# Mutating a minibinder against a Herbidospora oxidoreductase

The target was an SDR family oxidoreductase from Herbidospora.

Target sequence: MSKEFLGRRAVVTGGSQGIGAAVARRLLDGGARVVVTAPHRVPETPGDAILVEGDPASLEGAGTTAEEALGVLGGCDILVNNAGAMPDEAWQDSIDGDFLSAVRMTAALMPALRRSGHAAIVNVSAHCRVAEAALNTYTRSLARELAPQGIRVTIVTQGEPSEVAELVAMLASDRGRWMTGADYHVDGGSRAL

Starting minibinder sequence: MDDDDEDDEEIEDILDFIFEEFMADFEAELSELDDDFSDEEREEISDYFRSAFKQVERESFNN

Structure prediction before any mutation:
């Protein structure tokens, strides 16, 4: 079988269940070493993933989480920011929990991502439209800033976990090396074009 | 040379650049959500983001 992520080191936030677990499983199947962040392991959590406990919704938690992940992995080639799914959440809470968590984890891992030489950041969008707008904007801005350094930044919408995981894997792999700064939809919203 | 200073400076530079580009593009994106938000609500959201991002910047330098 193809081991398209052999030698790659990945951090997946919110990776113990749901979309995050599907992403982690897919990256593991491709041969990556994967750290997932979460408060604790649950039955959905891929057994081969290394769990780092933490709350990336605060800078202190994100910094500690990043240090532990780097201690385990020795570096980072792939960061998947999987924002929380809180559809009834007030926009202030979603900004704090979904958007700022991605900013904090990205900042904390940025030195390692720059040292990778082939890093990719894939953001999974939020349910709240304000936080989604913020993540879309952040993705485009960061992609423009990091393109000269060969770091790609993309965002995918929420959707069926296995389908999101396949798109994340494509974007994170060498197959996605020409893709940065765009949002990608698993529901096929642009397929008619 | 000790490498922590270089890492902190790189993070600060990235955050400052992202903040400037972010706010311009984010306010444009917010204006496209006219159906969901009033002008006053969009201003409140923008002010919250400015404050929240500055807080992340301060946290990054207070290790």
């Amino acid at each position: 079988m193809s081991k398209e992520f052999l030698g790659r080191r990945a951090v997946v936030t919110g990776g113990s269940q749901g979309i995050g677990a599907a992403v982690a499983r897919r990256l593991l199947d491709g041969g990556a070493r994967v750290v997932v962040t979460a408060p604790h392991r649950v039955p959905e959590t891929p057994g081969d993933a290394i769990l780092v406990e933490g709350d990336p919704a605060s800078l202190e938690g994100a910094g500690t989480t990043a240090e532990e992940a780097l201690g385990v992995l020795g570096g980072c080639d792939i960061l998947v920011n999987n924002a929380g799914a809180m559809p009834d959440e007030a926009w202030q809470d979603s900004i704090d929990g979904d958007f700022l968590s991605a900013v904090r984890m990205t900042a904390a891992l940025m030195p390692a991502l720059r040292r990778s030489g082939h890093a990719a950041i894939v953001n999974v969008s939020a349910h709240c439209r304000v936080a989604e707008a913020a993540l879309n904007t952040y993705t485009r801005s960061l992609a423009r800033e990091l393109a000269p350094q060969g770091i790609r930044v993309t965002i995918v919408t929420q959707g069926e976990p296995s389908e999101v995981a396949e798109l994340v894997a494509m974007l994170a792999s060498d197959r996605g090396r020409w893709m940065t700064g765009a949002d990608y939809h698993v529901d096929g919203g642009s397929r008619a074009l | 040379m000790d490498d922590d200073d270089e890492d902190d400076e790189e993070i600060e530079d990235i955050l400052d650049f992202i903040f400037e580009e972010f706010m311009a593009d984010f306010e444009a994106e917010l204006s496209e959500l006219d159906d969901d938000f009033s002008d006053e609500e969009r201003e409140e959201i923008s002010d919250y983001f400015r404050s929240a991002f500055k807080q992340v910047e301060r946290e990054s330098f207070n290790n």

All structures and binding effects described here were predicted by computer, not measured.

## 1. E29Q + E44F

In the starting design, the first reference, E29 on helix 1 lay against the target's A133 and formed a salt bridge with its R140. E44 on helix 2 rested on the target's W91. With E29Q + E44F, predicted binding went down, and the reference was kept.

The variant could not be placed reliably on the target. Glutamine lacks the charge for a salt bridge, which may have mattered, but either mutation could have been responsible.

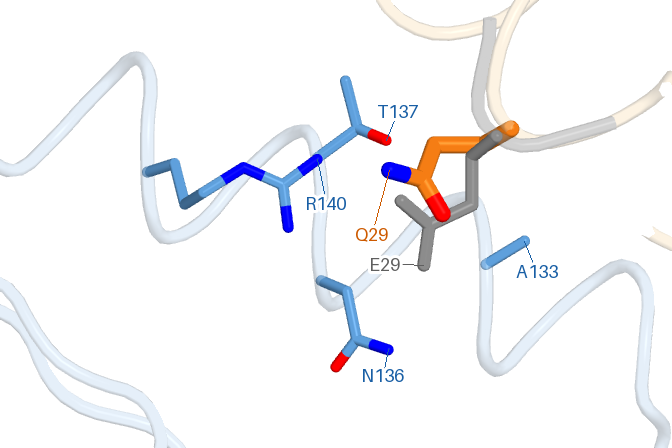
E29Q beside target residues A133, N136, T137 and R140, with the old side chain in gray, the new one in orange and the target's residues in blue. Each close-up shows one of several predicted models, with close polar atoms joined by dashes; the discussion ignores those that don't recur across predictions.

## 2. F26D + I45R

F26 on helix 1 covered the target's A133, A134 and T137, while I45 on helix 2 met its W91 and V130. This variant's predicted engagement with the target faded, and both mutations were dropped.

Again, no trustworthy bound structure emerged. Both mutations put charges against largely nonpolar surface, where shedding water would probably cost more than the contacts could repay.

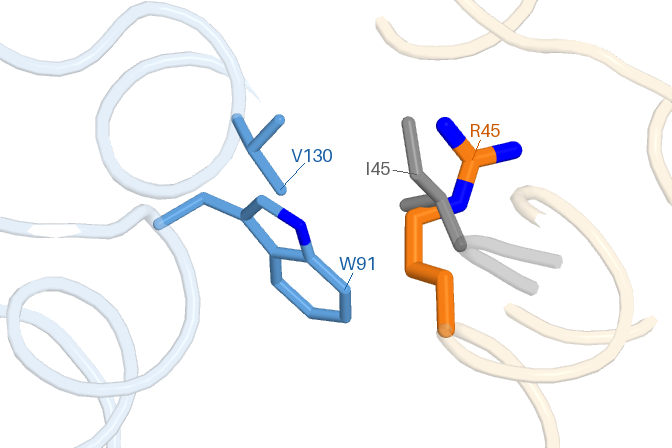
I45R with target residues W91 and V130.

## 3. F22V

The ring of F22, on helix 1, contacted the target's F99, A134, T137 and Y138. In the model, F22V behaved as a greatly improved binder, and it became the reference.

Valine kept only T137 and Y138. Elsewhere, the binder's I18 gained contact with the target's S141 and E145, and its I11 reached the target's M110. The smaller side chain may have let the helix settle more comfortably: a residue that touches many neighbors can still be too large for its site.

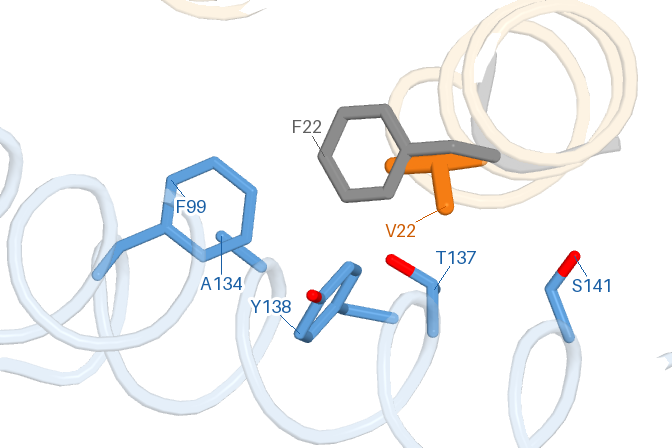
F22V among target residues F99, A134, T137, Y138 and S141.

## 4. A52F

A52 on helix 2 only grazed the target's L100. As a result of A52F, much of the predicted affinity was lost, and alanine was retained.

The model found no convincing way to dock this variant. A light contact need not mean spare room, and the phenyl ring probably could not fit between the helix and the target.

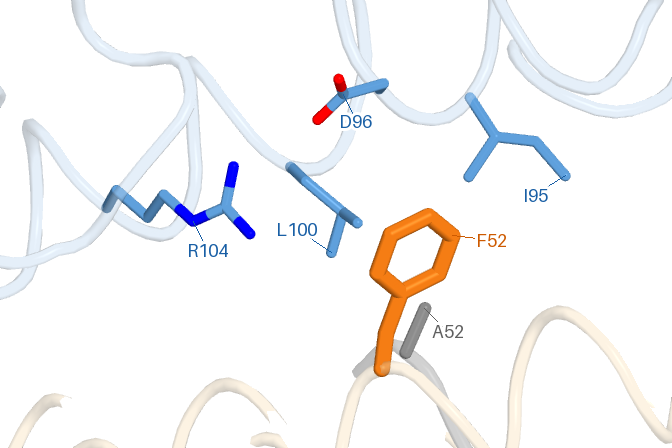
A52F near target residues I95, D96, L100 and R104.

## 5. D16P + L33M

D16, early in helix 1, had no lasting contact with the target. L33, in the loop between the helices, leaned on the target's R129. The predicted change in binding was an increase, and the reference took on both mutations.

P16 also stayed clear of the target, whereas M33 touched both R129 and V130. The target's R129 gained a backbone hydrogen bond with the binder's E32 and a salt bridge with its D35, although the binder's I11 lost its contact with the target's M110. Flexible methionine may have seated the loop better, but an effect of proline on the helix could not be excluded.

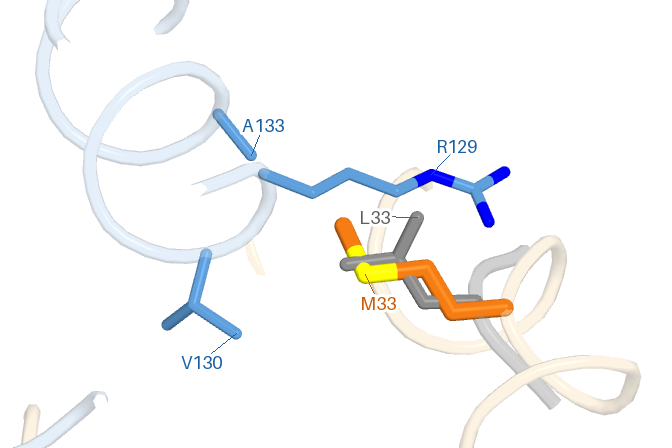
L33M with target residues R129, V130 and A133.

## 6. D8E

D8, in the binder's acidic N-terminal stretch, just brushed the target's R114. According to the structural model, D8E left binding essentially unaffected, so the reference stood.

Glutamate made no persistent contact. Keeping the same charge at a peripheral position probably gave the target little to distinguish.

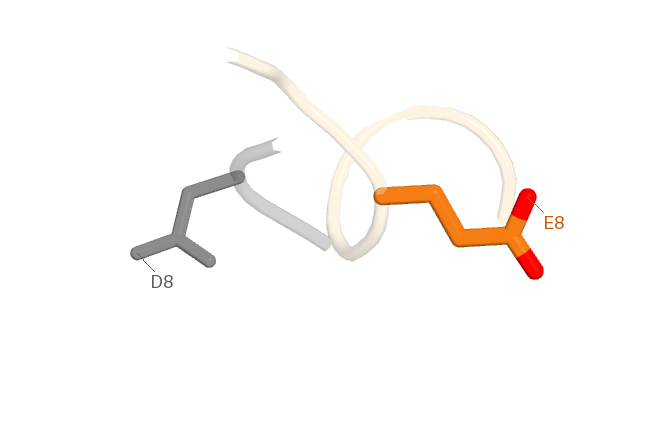
D8E, with the old binder laid onto the new pose and no target residue near enough to be drawn.

## 7. I11W + M33D

I11, ahead of helix 1, made a glancing contact with the target's A107, and M33 lay against its R129 and V130. Predicted binding went down for this pair, and neither was adopted.

W11 spread over the target's A107, M110, R114 and L142, while D33 formed a salt bridge with R129 but gave up V130. The binder shifted, and its F26 lost the target's A133 and A134. The new contacts may have come at the expense of better central packing.

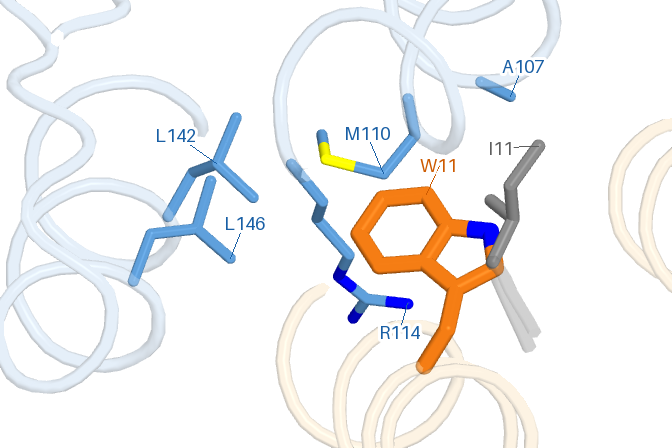
I11W near target residues A107, M110, R114, L142 and L146, with the old binder laid onto the new pose.

## 8. D8Y + F53S

D8 had only its faint contact with the target's R114, while F53 on helix 2 sat against the target's F99 and V103. The variant's computed engagement weakened, leaving the reference unchanged.

Y8 found no stable partner, and S53 scarcely reached F99. Despite new contacts elsewhere, the binder's E29 lost its hold on the target's T137 and R140. Stripping a large hydrophobic side chain from a nonpolar patch was the likelier cause, though it was not tested alone.

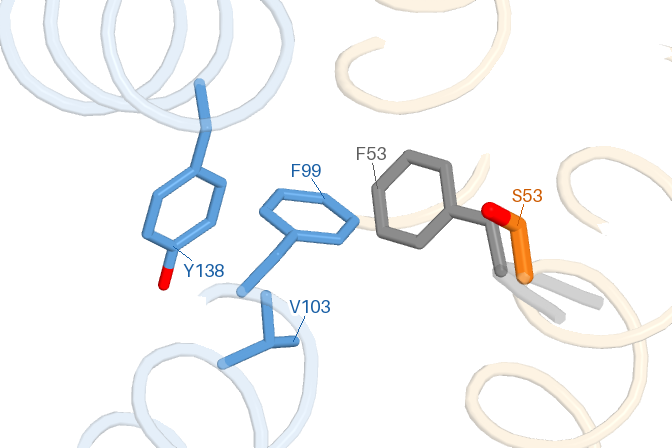
F53S with target residues F99, V103 and Y138.

## 9. F49W + S60H

On helix 2, F49 nestled against the target's I95, F99 and A134, while S60 had no regular partner. This variant was predicted to behave as a severely compromised binder and was discarded.

W49 kept F99 and A134 but lost I95, and H60 reached the target's A107. The binder's E29 also came away from the target's T137. Tryptophan may have been too bulky, although these modest contact changes hardly explained so large a drop.

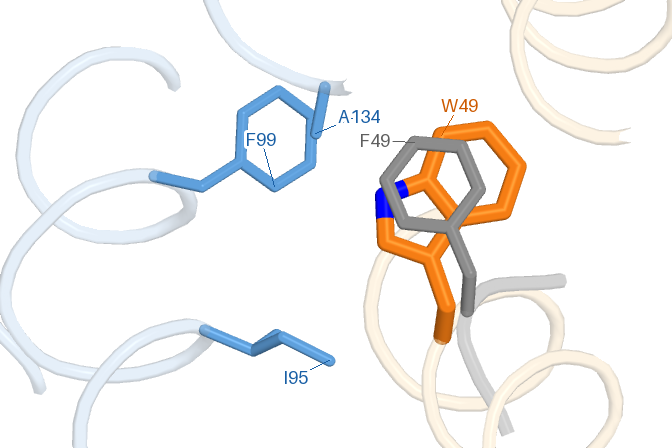
F49W with target residues I95, F99 and A134.

## 10. E29A + F49W

E29 touched the target's A133 and T137 and paired with its R140; F49 contacted its I95, F99 and A134. As a result of these mutations, modelled affinity fell sharply, and the reference stayed.

A29 lost the salt bridge and retained only a trace of contact with A133. W49 kept all of phenylalanine's partners, but the binder's Y48 no longer packed against the target's D96. Both variants carrying F49W had now fared very poorly, casting suspicion on the larger ring without isolating it.

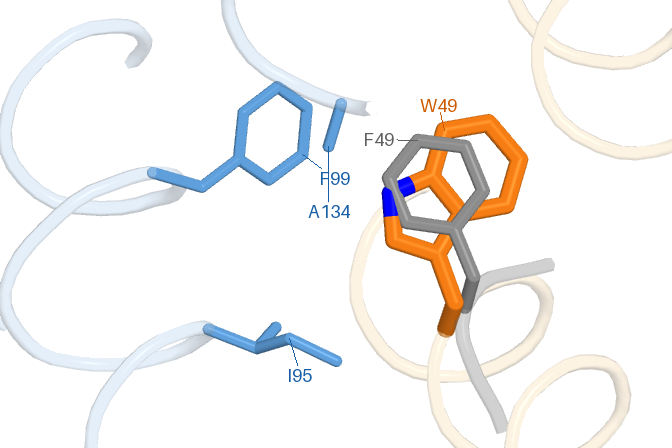
F49W, in the variant also carrying E29A, with target residues I95, F99 and A134.

## 11. V22W + V56E

V22 met the target's T137 and Y138, and V56 on helix 2 touched its L100, V103 and R104. The computed change in binding was a decrease, so both valines remained.

W22 added contacts with the target's F99 and A134 and hydrogen bonds to T137 and the A134 backbone. E56 formed a salt bridge with R104 but abandoned L100 and V103. The binder's E21 and E32 lost their hydrogen bonds to the target's S141 and R129, respectively. Renewed crowding at position 22 would agree with variant 3, although the nonpolar contacts lost at position 56 could also have been responsible.

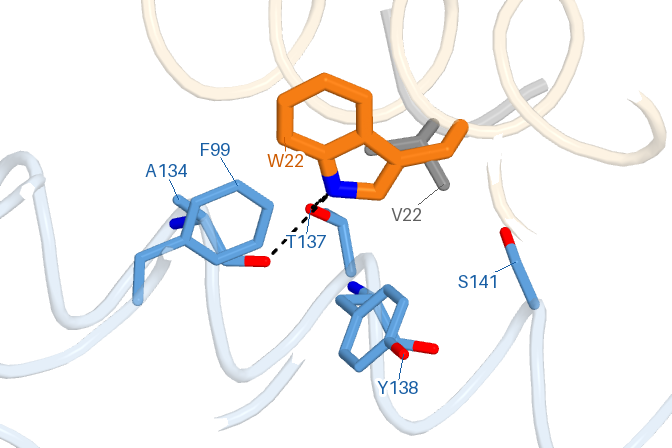
V22W among target residues F99, A134, T137, Y138 and S141.

## 12. E44V

E44 on helix 2 rested against the target's W91. The structural model indicated about the same binding for E44V, which was not carried forward.

Valine preserved that contact. The ring of W91 apparently needed only some aliphatic surface here, which the stem of glutamate could also supply.

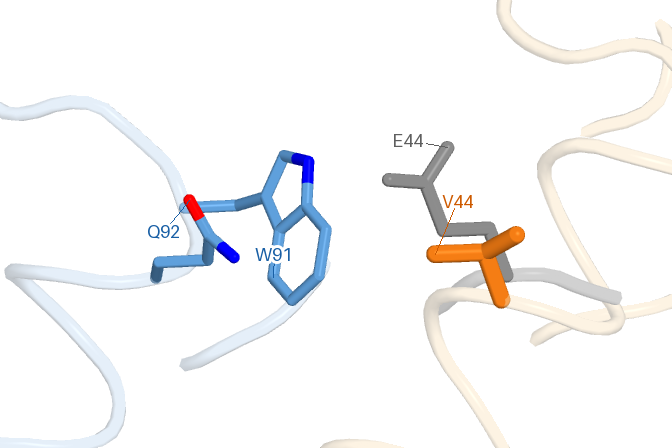
E44V with target residues W91 and Q92.

## 13. D25T + E29R

On helix 1, D25 touched the target's T137, while E29 contacted its A133 and T137 and bridged to its R140. Predicted binding declined, and the pair was set aside.

T25 reached A133 and hydrogen-bonded to T137, but R29 only skimmed the target's R129 and A133. The binder moved, breaking the links from its E32 and D35 to R129. A positive charge near the target's arginines was probably unfavorable. Every replacement of E29 had accompanied a loss, though always alongside another mutation.

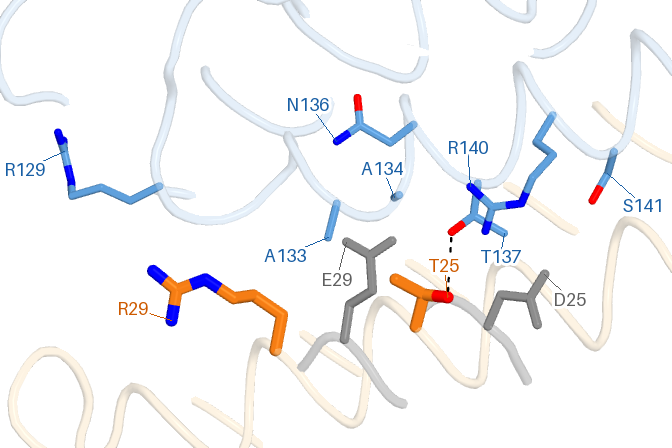
D25T + E29R near target residues R129, A133, T137 and R140.

## 14. F17I + E27R

On helix 1, F17 made only marginal contact with the target's E145, and E27 had no consistent partner. This variant's predicted engagement with the target intensified, and it became the reference.

I17 settled against E145, while R27 stayed off the interface. The binder's F49 lost the target's I95, and its F53 lost V103. Isoleucine may have fitted better, or arginine may have eased repulsion within this very acidic binder; the contacts did not settle which.

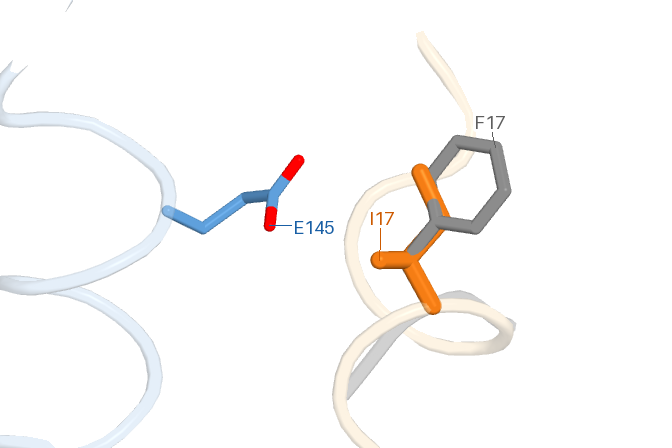
F17I with target residue E145.

## 15. D36A + E59Y

D36, in the connecting loop, formed a salt bridge with the target's R129. E59 on helix 2 bridged to the target's R104 and touched the target's L59. In the model, the variant behaved as a weaker binder, and the reference held.

A36 lost steady contact, and Y59 kept only L59. The binder's F53 regained the target's V103, but its V56 lost L100. Removing salt bridges at both ends of helix 2 plausibly explained the decline.

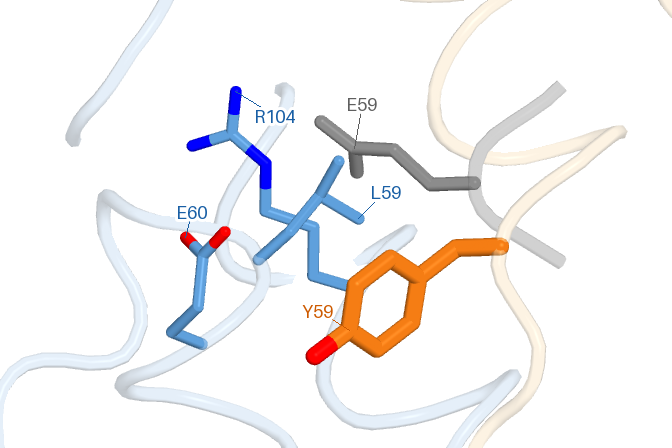
E59Y with target residues L59, E60 and R104.

## 16. I18D

I18 on helix 1 lay across the target's Y138, S141 and E145. As a result of I18D, predicted affinity was neither appreciably gained nor lost, and isoleucine stayed.

D18 traded that packing for a backbone hydrogen bond with S141. The binder's I14 and L15 reached the target's A107, and its P16 reached M110, while nearby contacts with the target's S141, E145 and L146 disappeared. This end of the helix seemed able to compensate by rearranging.

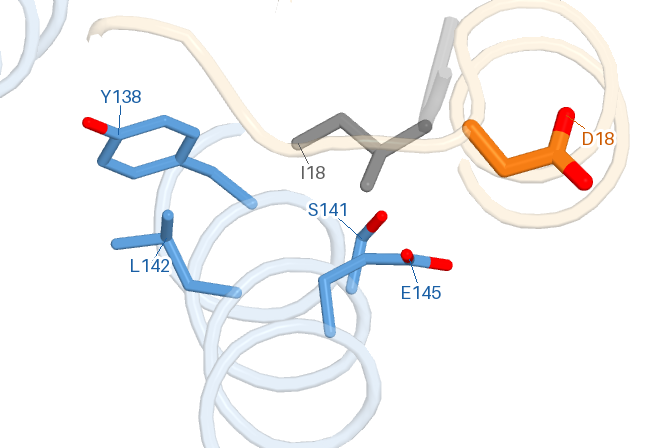
I18D with target residues Y138, S141, L142 and E145.

## The final design and what the target favors

The best design was variant 14, carrying D16P + F17I + F22V + E27R + L33M. Its predicted binding was far better than that of the start, and its interface was modelled with confidence.

Final sequence: MDDDDEDDEEIEDILPIIFEEVMADFRAELSEMDDDFSDEEREEISDYFRSAFKQVERESFNN

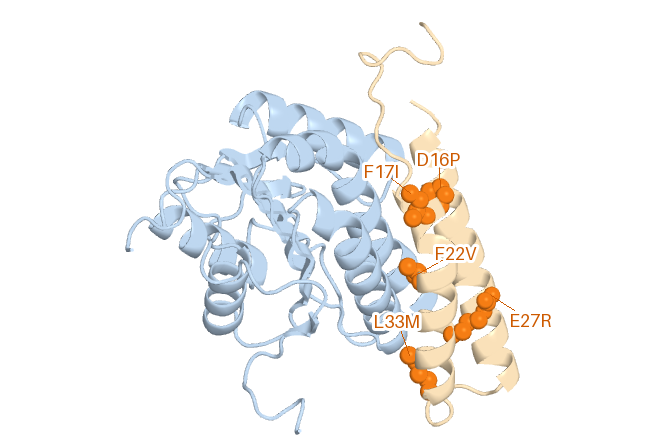
The whole final complex, with the target in pale blue, the binder in pale orange and the side chains that differ from the start as orange spheres.

The predictions favored a hydrophobic center with carefully sized side chains. The clearest evidence came from single mutations: valine rather than phenylalanine at binder position 22, facing the target's T137, and alanine rather than phenylalanine at 52, facing its L100. Paired mutations suggested keeping nonpolar residues at F26, I45, F49, F53 and V56, over the target surface that includes W91, F99, L100, V103, V130 and A134. Methionine at 33 and isoleucine at 17 appeared in improved variants, though neither was tested alone.

Around this center, the predictions favored acidic residues facing the target's arginines: E29 with R140, D35 and D36 with R129, and E59 with R104. The binder's E12 and E21 also paired with the target's R114 and R144, but were never mutated. Binder positions 8, 18 and 44 each tolerated a substitution without benefit.

The changes to avoid, on these predictions, were large rings at 22 and 52, probably tryptophan at 49, charged or small polar residues in the hydrophobic center, and removal or reversal of the acidic charges that met the target's arginines.